# Antibody changes against Acholeplasmataceae thioredoxin

Target, thioredoxin from Acholeplasmataceae: MHEYQGQPIDELVGSGKPVLIQYYADWCGPCQMLKPVLEELSKEITDVTFYRVNIESYRDLAVSAGIQSIPTVVVYKDGKEKVREAGFKPKHLMETWIKANK

Starting antibody Fv, numbered sequentially along each chain: VH: EVQLVESGGGLVQPGGSLRLSCAASGFTLIQYYIHWVRQAPGKGLEWVASILGFNGKTSYADSVKGRFTISADTSKNTAYLQMNSLRAEDTAVYYCARFAGGFYVPDWDKGRYLAYWGQGTLVTVSS VL: DIQMTQSPSSLSASVGDRVTITCRASQSISYYLAWYQQKPGKAPKLLIYSASSLQSGVPSRFSGSRSGTDFTLTISSLQPEDFATYYCQQASSSVRTFGQGTKVEIK

Co-folded model of the target and the binder:
């Protein structure tokens, strides 16, 4: 799973594969709970590119994306947002959700 | 309502040990960092330690490293501070505290700052 | 550790006075600074977070500002309930540090 480094979001989500972005903060317990879940899934679901965005480092990105809570996971397909989900999910629910929306 | 209640303070001899408890209610400990902050009589605030309930990730002030251990039992919704090799300078009121807000706008900007505090428990280290 | 140098250590003021307390960080902490108020026998109360943001329920006479590593708490018109000790705290690193405190006393 990749840490977002500030590259233009259009280039990231326009890469040809579906892109999953987790918005997080280091102090956020539910975000830390979701991190290992998404790390495991990123190794298993290889036709999706997984990113994490630190909302304190990239506040303007989080605001422009309309993120209202953390953790939030957004799936992009064909360069456009398809779905988003807020809050922690255990691995089996997160996997089912990703597979349904990739 | 978020509440934190400290207990386990008392009188202990130098070199002795004591375990403090921080009972949490109104929130799930597993999701939050819990902090210990102490205040010696007539002195300022000193941050002591923190733990994230989920994974047990800890941080300590240099003044207590190697002597104090913070832990959490998420099944009891309680954090602990095990204090070993106690010294006279460890005499203080010990507070437990939690970060402000939640995980939603606008409160997500408050995740670094301590808004919920217990009433404190007094530890006296004296011969 | 990041050191927080707070000044003055105490001050005397009258009701209605403008009070200014300063805090300096030993290194960059961005805007990750809080101000707390503490009255005798009570736990600290969060006043200001993120250097300048007012905590819910805190009167608007309290304000915070930042210039580089210098931070200021201002009480625009001191009230009787504001006689207390004030602390700054850096929240940039996982190892938190407080300033030494400023006692605001009635003149």

All structures and binding effects here are computed predictions, not measurements.

## Heavy Gly53Pro/Phe99Gly/Gly102Thr

Q: Heavy Phe99 rests against target Trp27, Gly102 grazes it, and Gly53 has no steady contact. Would you expect these changes to help the starting design engage the target?

A: No, they are predicted to hinder it severely, and no reliable pose emerges. Losing an aromatic ring or restricting two flexible glycine positions could be responsible. The starting design remains the parent, the best design so far.

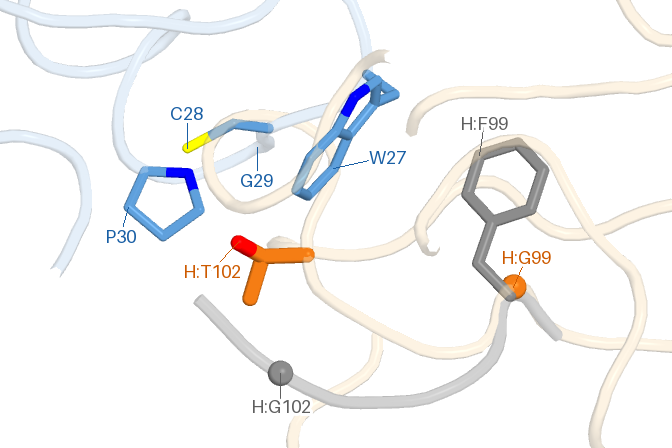
Heavy Phe99Gly/Gly102Thr laid onto the parent's pose near target Trp27 to Pro30, with old side chains gray, new ones orange and target residues blue. Throughout, dashed lines are the polar contacts of just the one model drawn; the text goes by what most predictions agree on, which may be fewer bonds.

## Heavy Gln31Leu/Tyr104Glu

Q: Heavy Gln31 touches target Pro30 and forms a backbone hydrogen bond with target Gly29, while heavy Tyr104 lies against target Ser69. What is this pair likely to do to binding?

A: Likely enhance it, so this variant becomes the parent. Those contacts all persist. Leucine may suit the nonpolar proline ring better, but neither change can be credited separately.

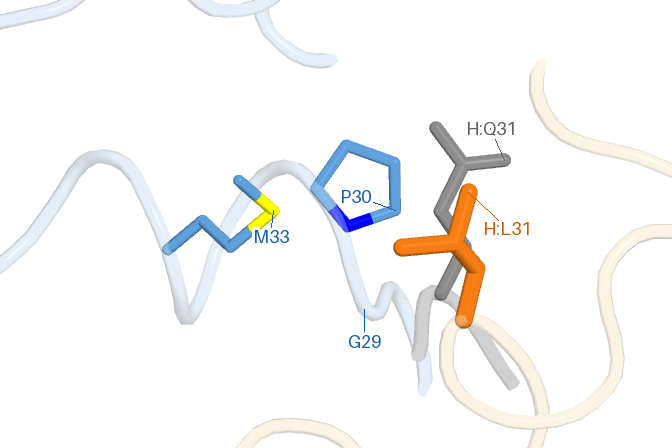
Heavy Gln31Leu beside target Gly29, Pro30 and Met33.

## Heavy Glu104Lys/Asp109Leu and light Tyr32Asn

Q: Heavy Glu104 contacts target Ser69, heavy Asp109 brushes target Arg59, and light Tyr32 grazes target Glu56. Is binding preserved, improved or reduced?

A: Predicted binding is reduced, and the parent stays. Heavy Lys104 still meets Ser69 and Leu109 leans on Arg59, but light Asn32 loses steady contact and heavy Trp108 leaves target Ala62. Removing a negative charge near Arg59 may contribute.

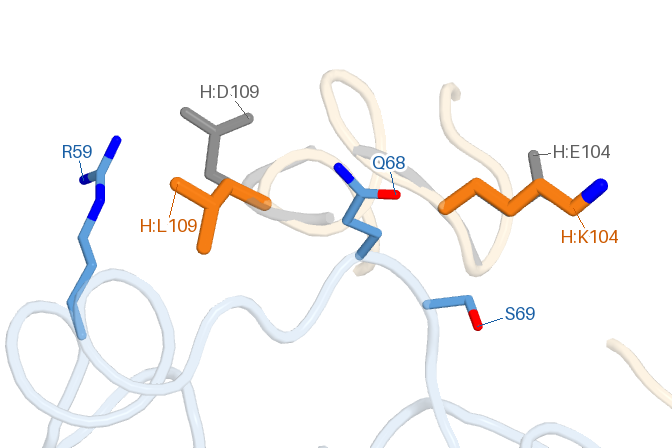
Heavy Glu104Lys/Asp109Leu with target Arg59, Gln68 and Ser69.

## Heavy Leu31Trp/Asp109Trp/Arg112Ile

Q: Heavy Leu31 meets target Gly29 and Pro30, heavy Asp109 brushes target Arg59, and heavy Arg112 forms a salt bridge with target Glu56. Are these changes likely to harm binding?

A: Yes, likely very harmful. The variant has no dependable pose and is dropped. Adding two bulky rings while removing charges that complement the target may be too disruptive.

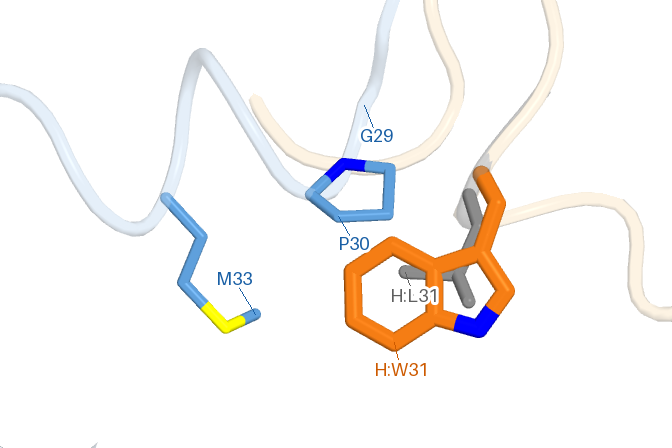
Heavy Leu31Trp near target Gly29, Pro30 and Met33.

## Heavy Phe54Leu/Phe103Lys

Q: Heavy Phe54 touches target Met33. Heavy Phe103, in CDR-H3, nestles against target Trp27, Cys28, Pro30 and Ile70, and its backbone hydrogen-bonds to Ile70's. Would I regret ordering this variant?

A: Probably; predicted binding gets far worse, so the parent stays. The pose shifts, heavy Lys103 finds no steady partner, and heavy Val105 loses its backbone bond to target Gln68. Heavy Leu54 reaches target Gly29, Gln32 and Met33. Lysine plausibly fits poorly in the nonpolar site phenylalanine filled, though its effect is not isolated.

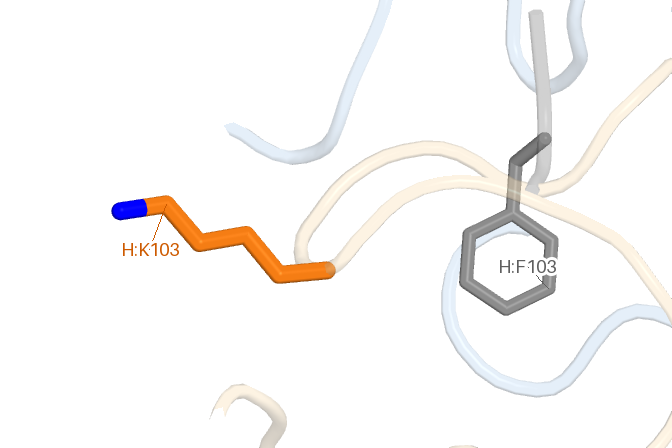
Heavy Phe103Lys, with the old binder laid onto the new pose and no target residue close enough to draw.

## Heavy Glu104Lys

Q: Heavy Glu104 lies against target Ser69. Is reversing its charge alone expected to increase affinity?

A: Yes, an increase is expected, and this becomes the parent. Lysine keeps the Ser69 contact, heavy Phe54 gains target Gln32, and heavy Trp108 leaves target Ala62. No new salt bridge explains the gain. The earlier setback with this change therefore probably involved heavy Asp109Leu, light Tyr32Asn or both.

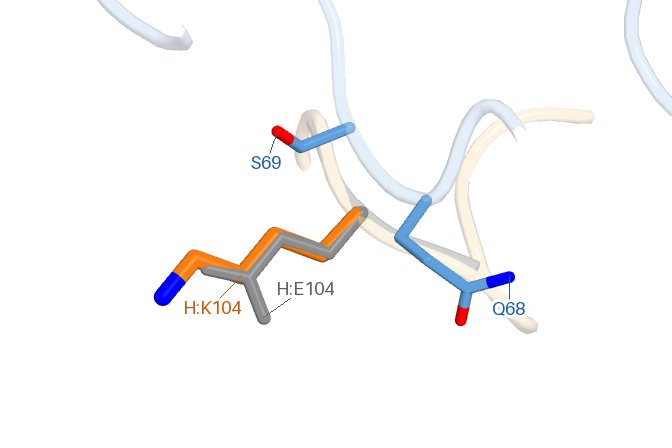
Heavy Glu104Lys beside target Gln68 and Ser69.

## Heavy Phe103Tyr

Q: Heavy Phe103 sits among target Trp27, Cys28, Pro30 and Ile70. Would you expect an added hydroxyl to help engagement?

A: No, it should hinder engagement greatly, and phenylalanine stays. Tyrosine keeps those contacts and adds a hydrogen bond to the target Gly29 backbone, but heavy Leu31 loses target Pro30. Accommodating the hydroxyl may disturb nearby packing by more than the bond repays.

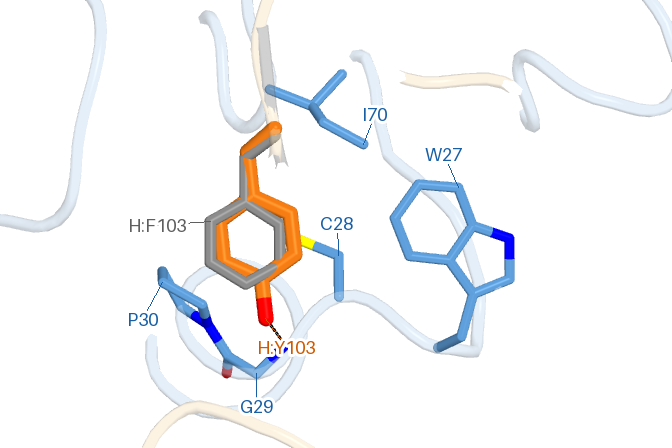
Heavy Phe103Tyr with target Trp27 to Pro30 and Ile70.

## Heavy Leu31Gln/Phe103Tyr

Q: Heavy Leu31 bonds to the target Gly29 backbone and touches target Pro30 and Met33, the Pro30 contact being shared with heavy Phe103. What is pairing glutamine with tyrosine likely to do?

A: Likely diminish binding sharply, leaving the parent in place. Heavy Tyr103 again bonds to Gly29, while Gln31 keeps only Pro30. Restoring the original glutamine does not appear to rescue tyrosine.

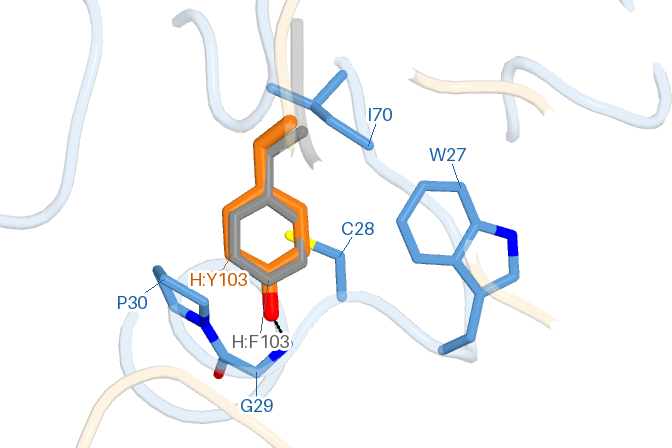
Heavy Phe103Tyr in this variant, near target Trp27 to Pro30 and Ile70.

## Heavy Phe99Leu/Phe103Tyr/Lys104Glu

Q: Heavy Phe99 and Phe103 both contact target Trp27, and heavy Lys104 touches target Ser69. Is binding preserved, improved or reduced?

A: Greatly reduced in the prediction, so nothing carries forward. Heavy Leu99 and Glu104 only skim the target, Tyr103 keeps its backbone bond but loses packing with target Ile70, and heavy Leu31 loses its bond to target Gly29. Looser packing may contribute, and two of these changes are already unfavorable alone.

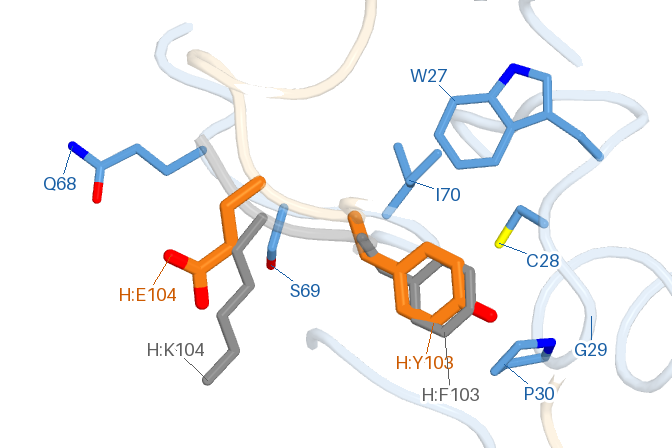
Heavy Phe103Tyr/Lys104Glu with target Trp27 to Pro30 and Gln68 to Ile70.

## Heavy Phe103Leu

Q: Heavy Phe103 covers target Trp27, Cys28, Pro30 and Ile70. Is a smaller nonpolar side chain likely to be harmful?

A: Yes, likely very harmful, and the parent is kept. Leucine retains the same partners and backbone bond, and heavy Trp108 even gains target Trp27 and Ala62. The contacts do not explain the loss; a flat ring may simply fill this site better.

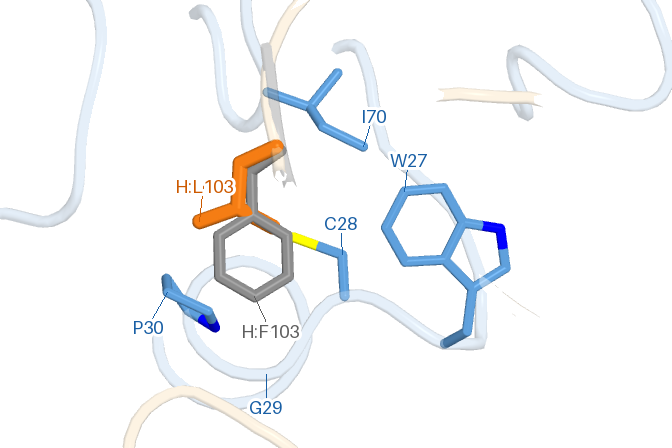
Heavy Phe103Leu among target Trp27 to Pro30 and Ile70.

## Heavy Phe54Ala/Gly102Met and light Tyr31Arg

Q: Heavy Phe54 rests on target Gln32 and Met33, heavy Gly102 grazes target Trp27, and light Tyr31 has no steady contact. Would I regret ordering this variant?

A: No, predicted binding improves, and all three changes enter the parent. Heavy Ala54 touches target Gly29 and Met33, and neighboring heavy Asn55 picks up Gln32. Heavy Met102 only grazes Trp27, and light Arg31 stays unengaged. A smaller residue may let CDR-H2 settle against the target helix, but no change is isolated.

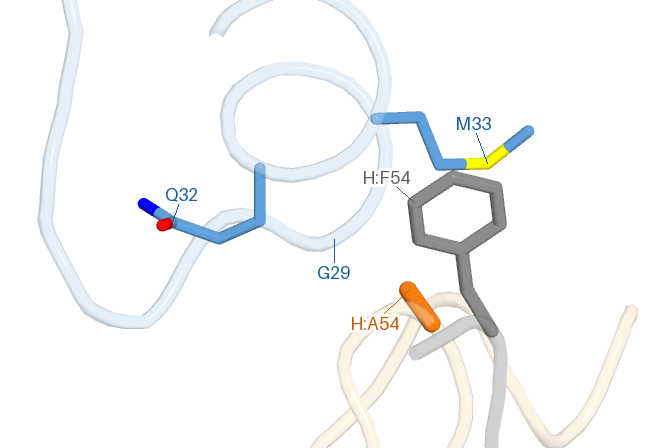
Heavy Phe54Ala beside target Gly29, Gln32 and Met33.

## Heavy Asn55Asp/Phe103Pro

Q: Heavy Asn55 touches target Gln32, while heavy Phe103 both packs and forms a backbone bond with target Ile70. Is this pair expected to increase affinity?

A: No; a large decrease is expected, with no credible pose, and the parent stays. Proline has neither an aromatic ring nor a backbone NH, so it could disrupt both packing and bonding. Aspartate's share is unknown.

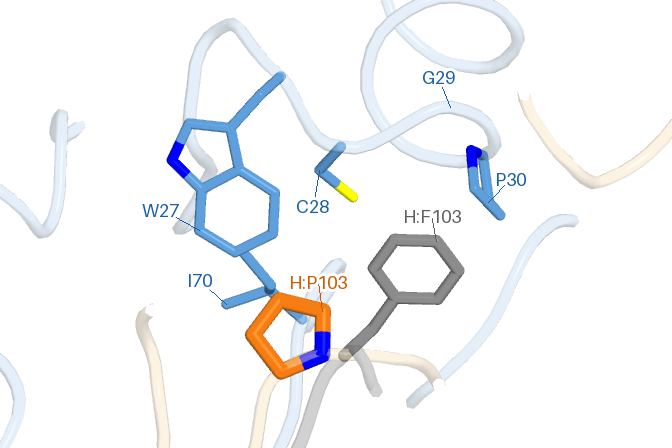
Heavy Phe103Pro near target Trp27 to Pro30 and Ile70.

## Heavy Leu52Pro/Phe103Trp/Trp108Val

Q: Heavy Leu52 contacts target Gly29 and Gln32, and heavy Phe103 occupies the site beside target Trp27. Heavy Trp108 spans target Ile55, Ala62 and Ile67 to Ile70. Would you expect these changes to help engagement?

A: No, they should hinder it severely. No trustworthy pose is found, and the variant is discarded. Tryptophan may crowd one site while valine underfills the other, and proline could distort CDR-H2.

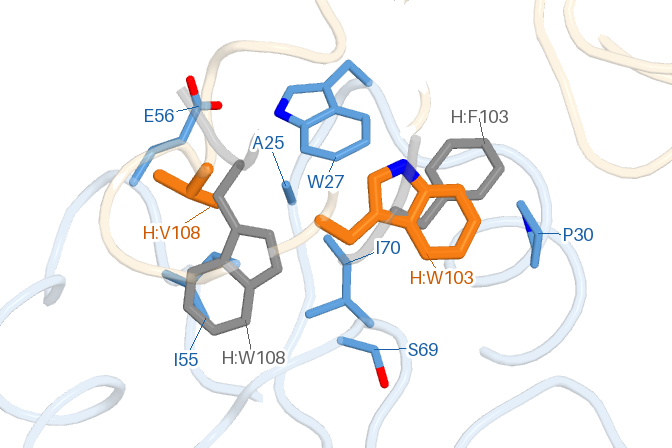
Heavy Phe103Trp/Trp108Val with target residues including Trp27, Pro30, Ile55 and Ile70.

## Heavy Leu52Ile/Phe103Arg and light Tyr32Asp

Q: Heavy Leu52 meets target Gly29 and Gln32, heavy Phe103 sits between target Trp27 and Ile70, and light Tyr32 brushes target Glu56. What are these changes likely to do?

A: Likely diminish binding, so the parent stands. Heavy Arg103 keeps phenylalanine's contacts and adds a hydrogen bond to the Ile70 backbone. Heavy Ile52 makes only glancing contacts, heavy Ala54 loses target Met33, and light Asp32 disengages. Arginine's flat tip may partly mimic a ring, though its own effect cannot be separated.

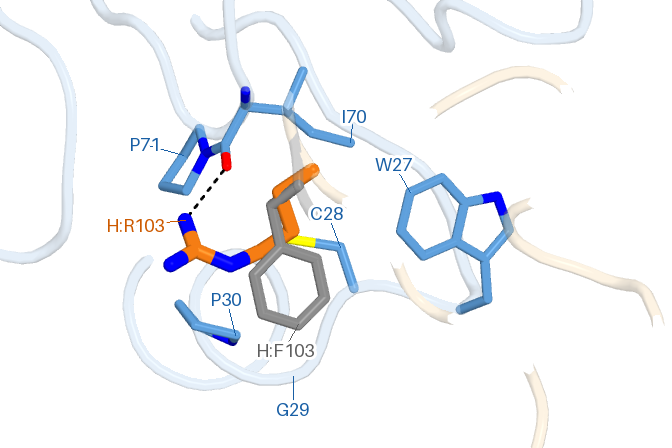
Heavy Phe103Arg with target Trp27 to Pro30, Ile70 and Pro71.

## Heavy Trp108His

Q: Heavy Trp108 lies across target Ile55, Ala62 and Ile67 to Ile70. Is binding preserved, improved or reduced with histidine?

A: Predicted binding is reduced, and tryptophan stays. Histidine touches target Ile55 and Arg59 and hydrogen-bonds through its backbone to target Trp27, while heavy Val105 picks up Ala62 and Ile67. The smaller, more polar ring probably covers this largely nonpolar patch less well.

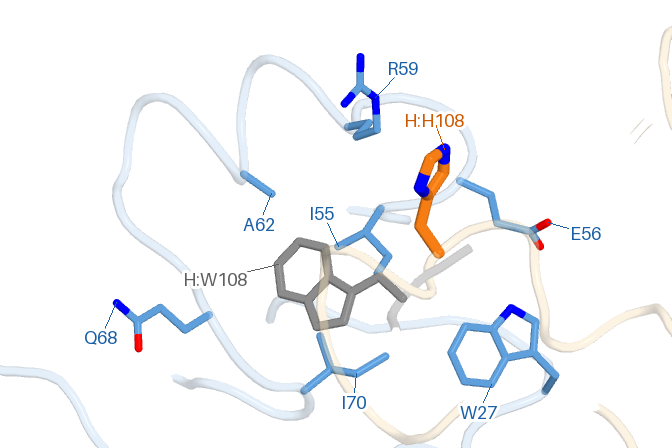
Heavy Trp108His with target residues including Trp27, Ile55, Arg59, Ala62 and Ile70.

## Heavy Phe103Tyr in the Ala54 parent

Q: Heavy Phe103 still contacts target Trp27, Cys28, Pro30 and Ile70. Is tyrosine likely to be harmful in this parent?

A: Yes, likely very harmful, and it is not kept. The hydrogen bond to target Gly29 returns, but heavy Ala54 loses Gly29 and heavy Asn55 loses target Gln32. Again, the hydroxyl seems to unsettle neighboring contacts.

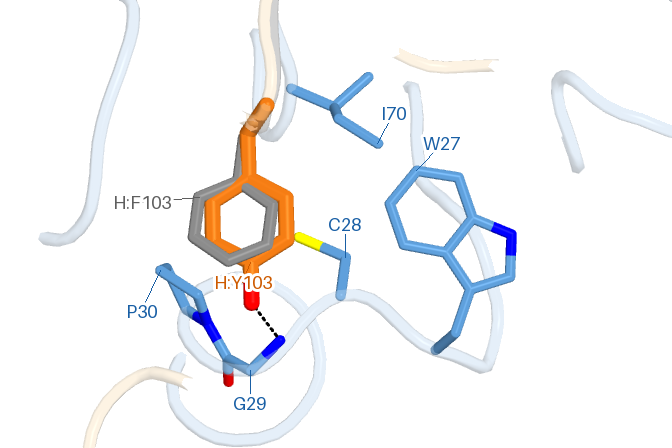
Heavy Phe103Tyr beside target Trp27 to Pro30 and Ile70.

## What this target wants from a binder

The best design carries heavy Gln31Leu/Phe54Ala/Gly102Met/Tyr104Lys and light Tyr31Arg. It is predicted to bind far better than the start, with a confidently modelled interface.

Final design: VH: EVQLVESGGGLVQPGGSLRLSCAASGFTLILYYIHWVRQAPGKGLEWVASILGANGKTSYADSVKGRFTISADTSKNTAYLQMNSLRAEDTAVYYCARFAGMFKVPDWDKGRYLAYWGQGTLVTVSS VL: DIQMTQSPSSLSASVGDRVTITCRASQSISRYLAWYQQKPGKAPKLLIYSASSLQSGVPSRFSGSRSGTDFTLTISSLQPEDFATYYCQQASSSVRTFGQGTKVEIK

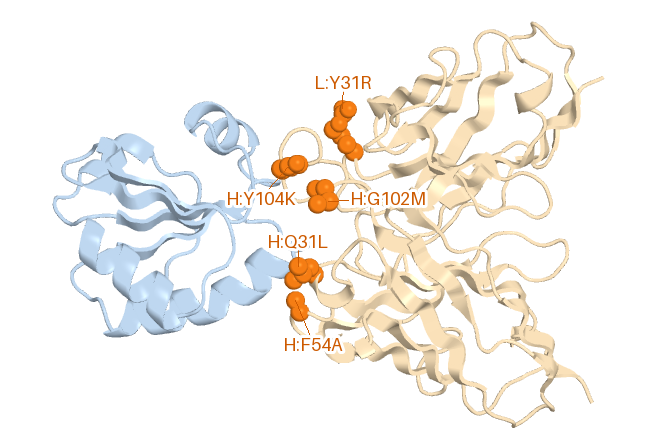
The final complex, with the target pale blue, the binder pale orange and side chains that differ from the start as orange spheres.

The predictions favor phenylalanine at heavy 103, against target Trp27, Cys28, Pro30 and Ile70, and tryptophan at heavy 108, across the patch from target Ile55 to Ile70. Backbone hydrogen bonds join heavy 31, 103 and 105 to target Gly29, Ile70 and Gln68, respectively.

Around this core, lysine is favored over glutamate at heavy 104. With less direct evidence, the models support leucine at heavy 31 and 52, a small residue at heavy 54, and aromatics at heavy 33 and 99 against target Trp27. They also support keeping the salt bridges from heavy Asp109 to target Arg59 and from heavy Arg112 to target Glu56.

Above all, the predictions argue against replacing heavy Phe103, even with tyrosine or leucine, and against shrinking heavy Trp108. At both positions, variants that gain a hydrogen bond still lose predicted binding, which suggests that close nonpolar fit matters more here.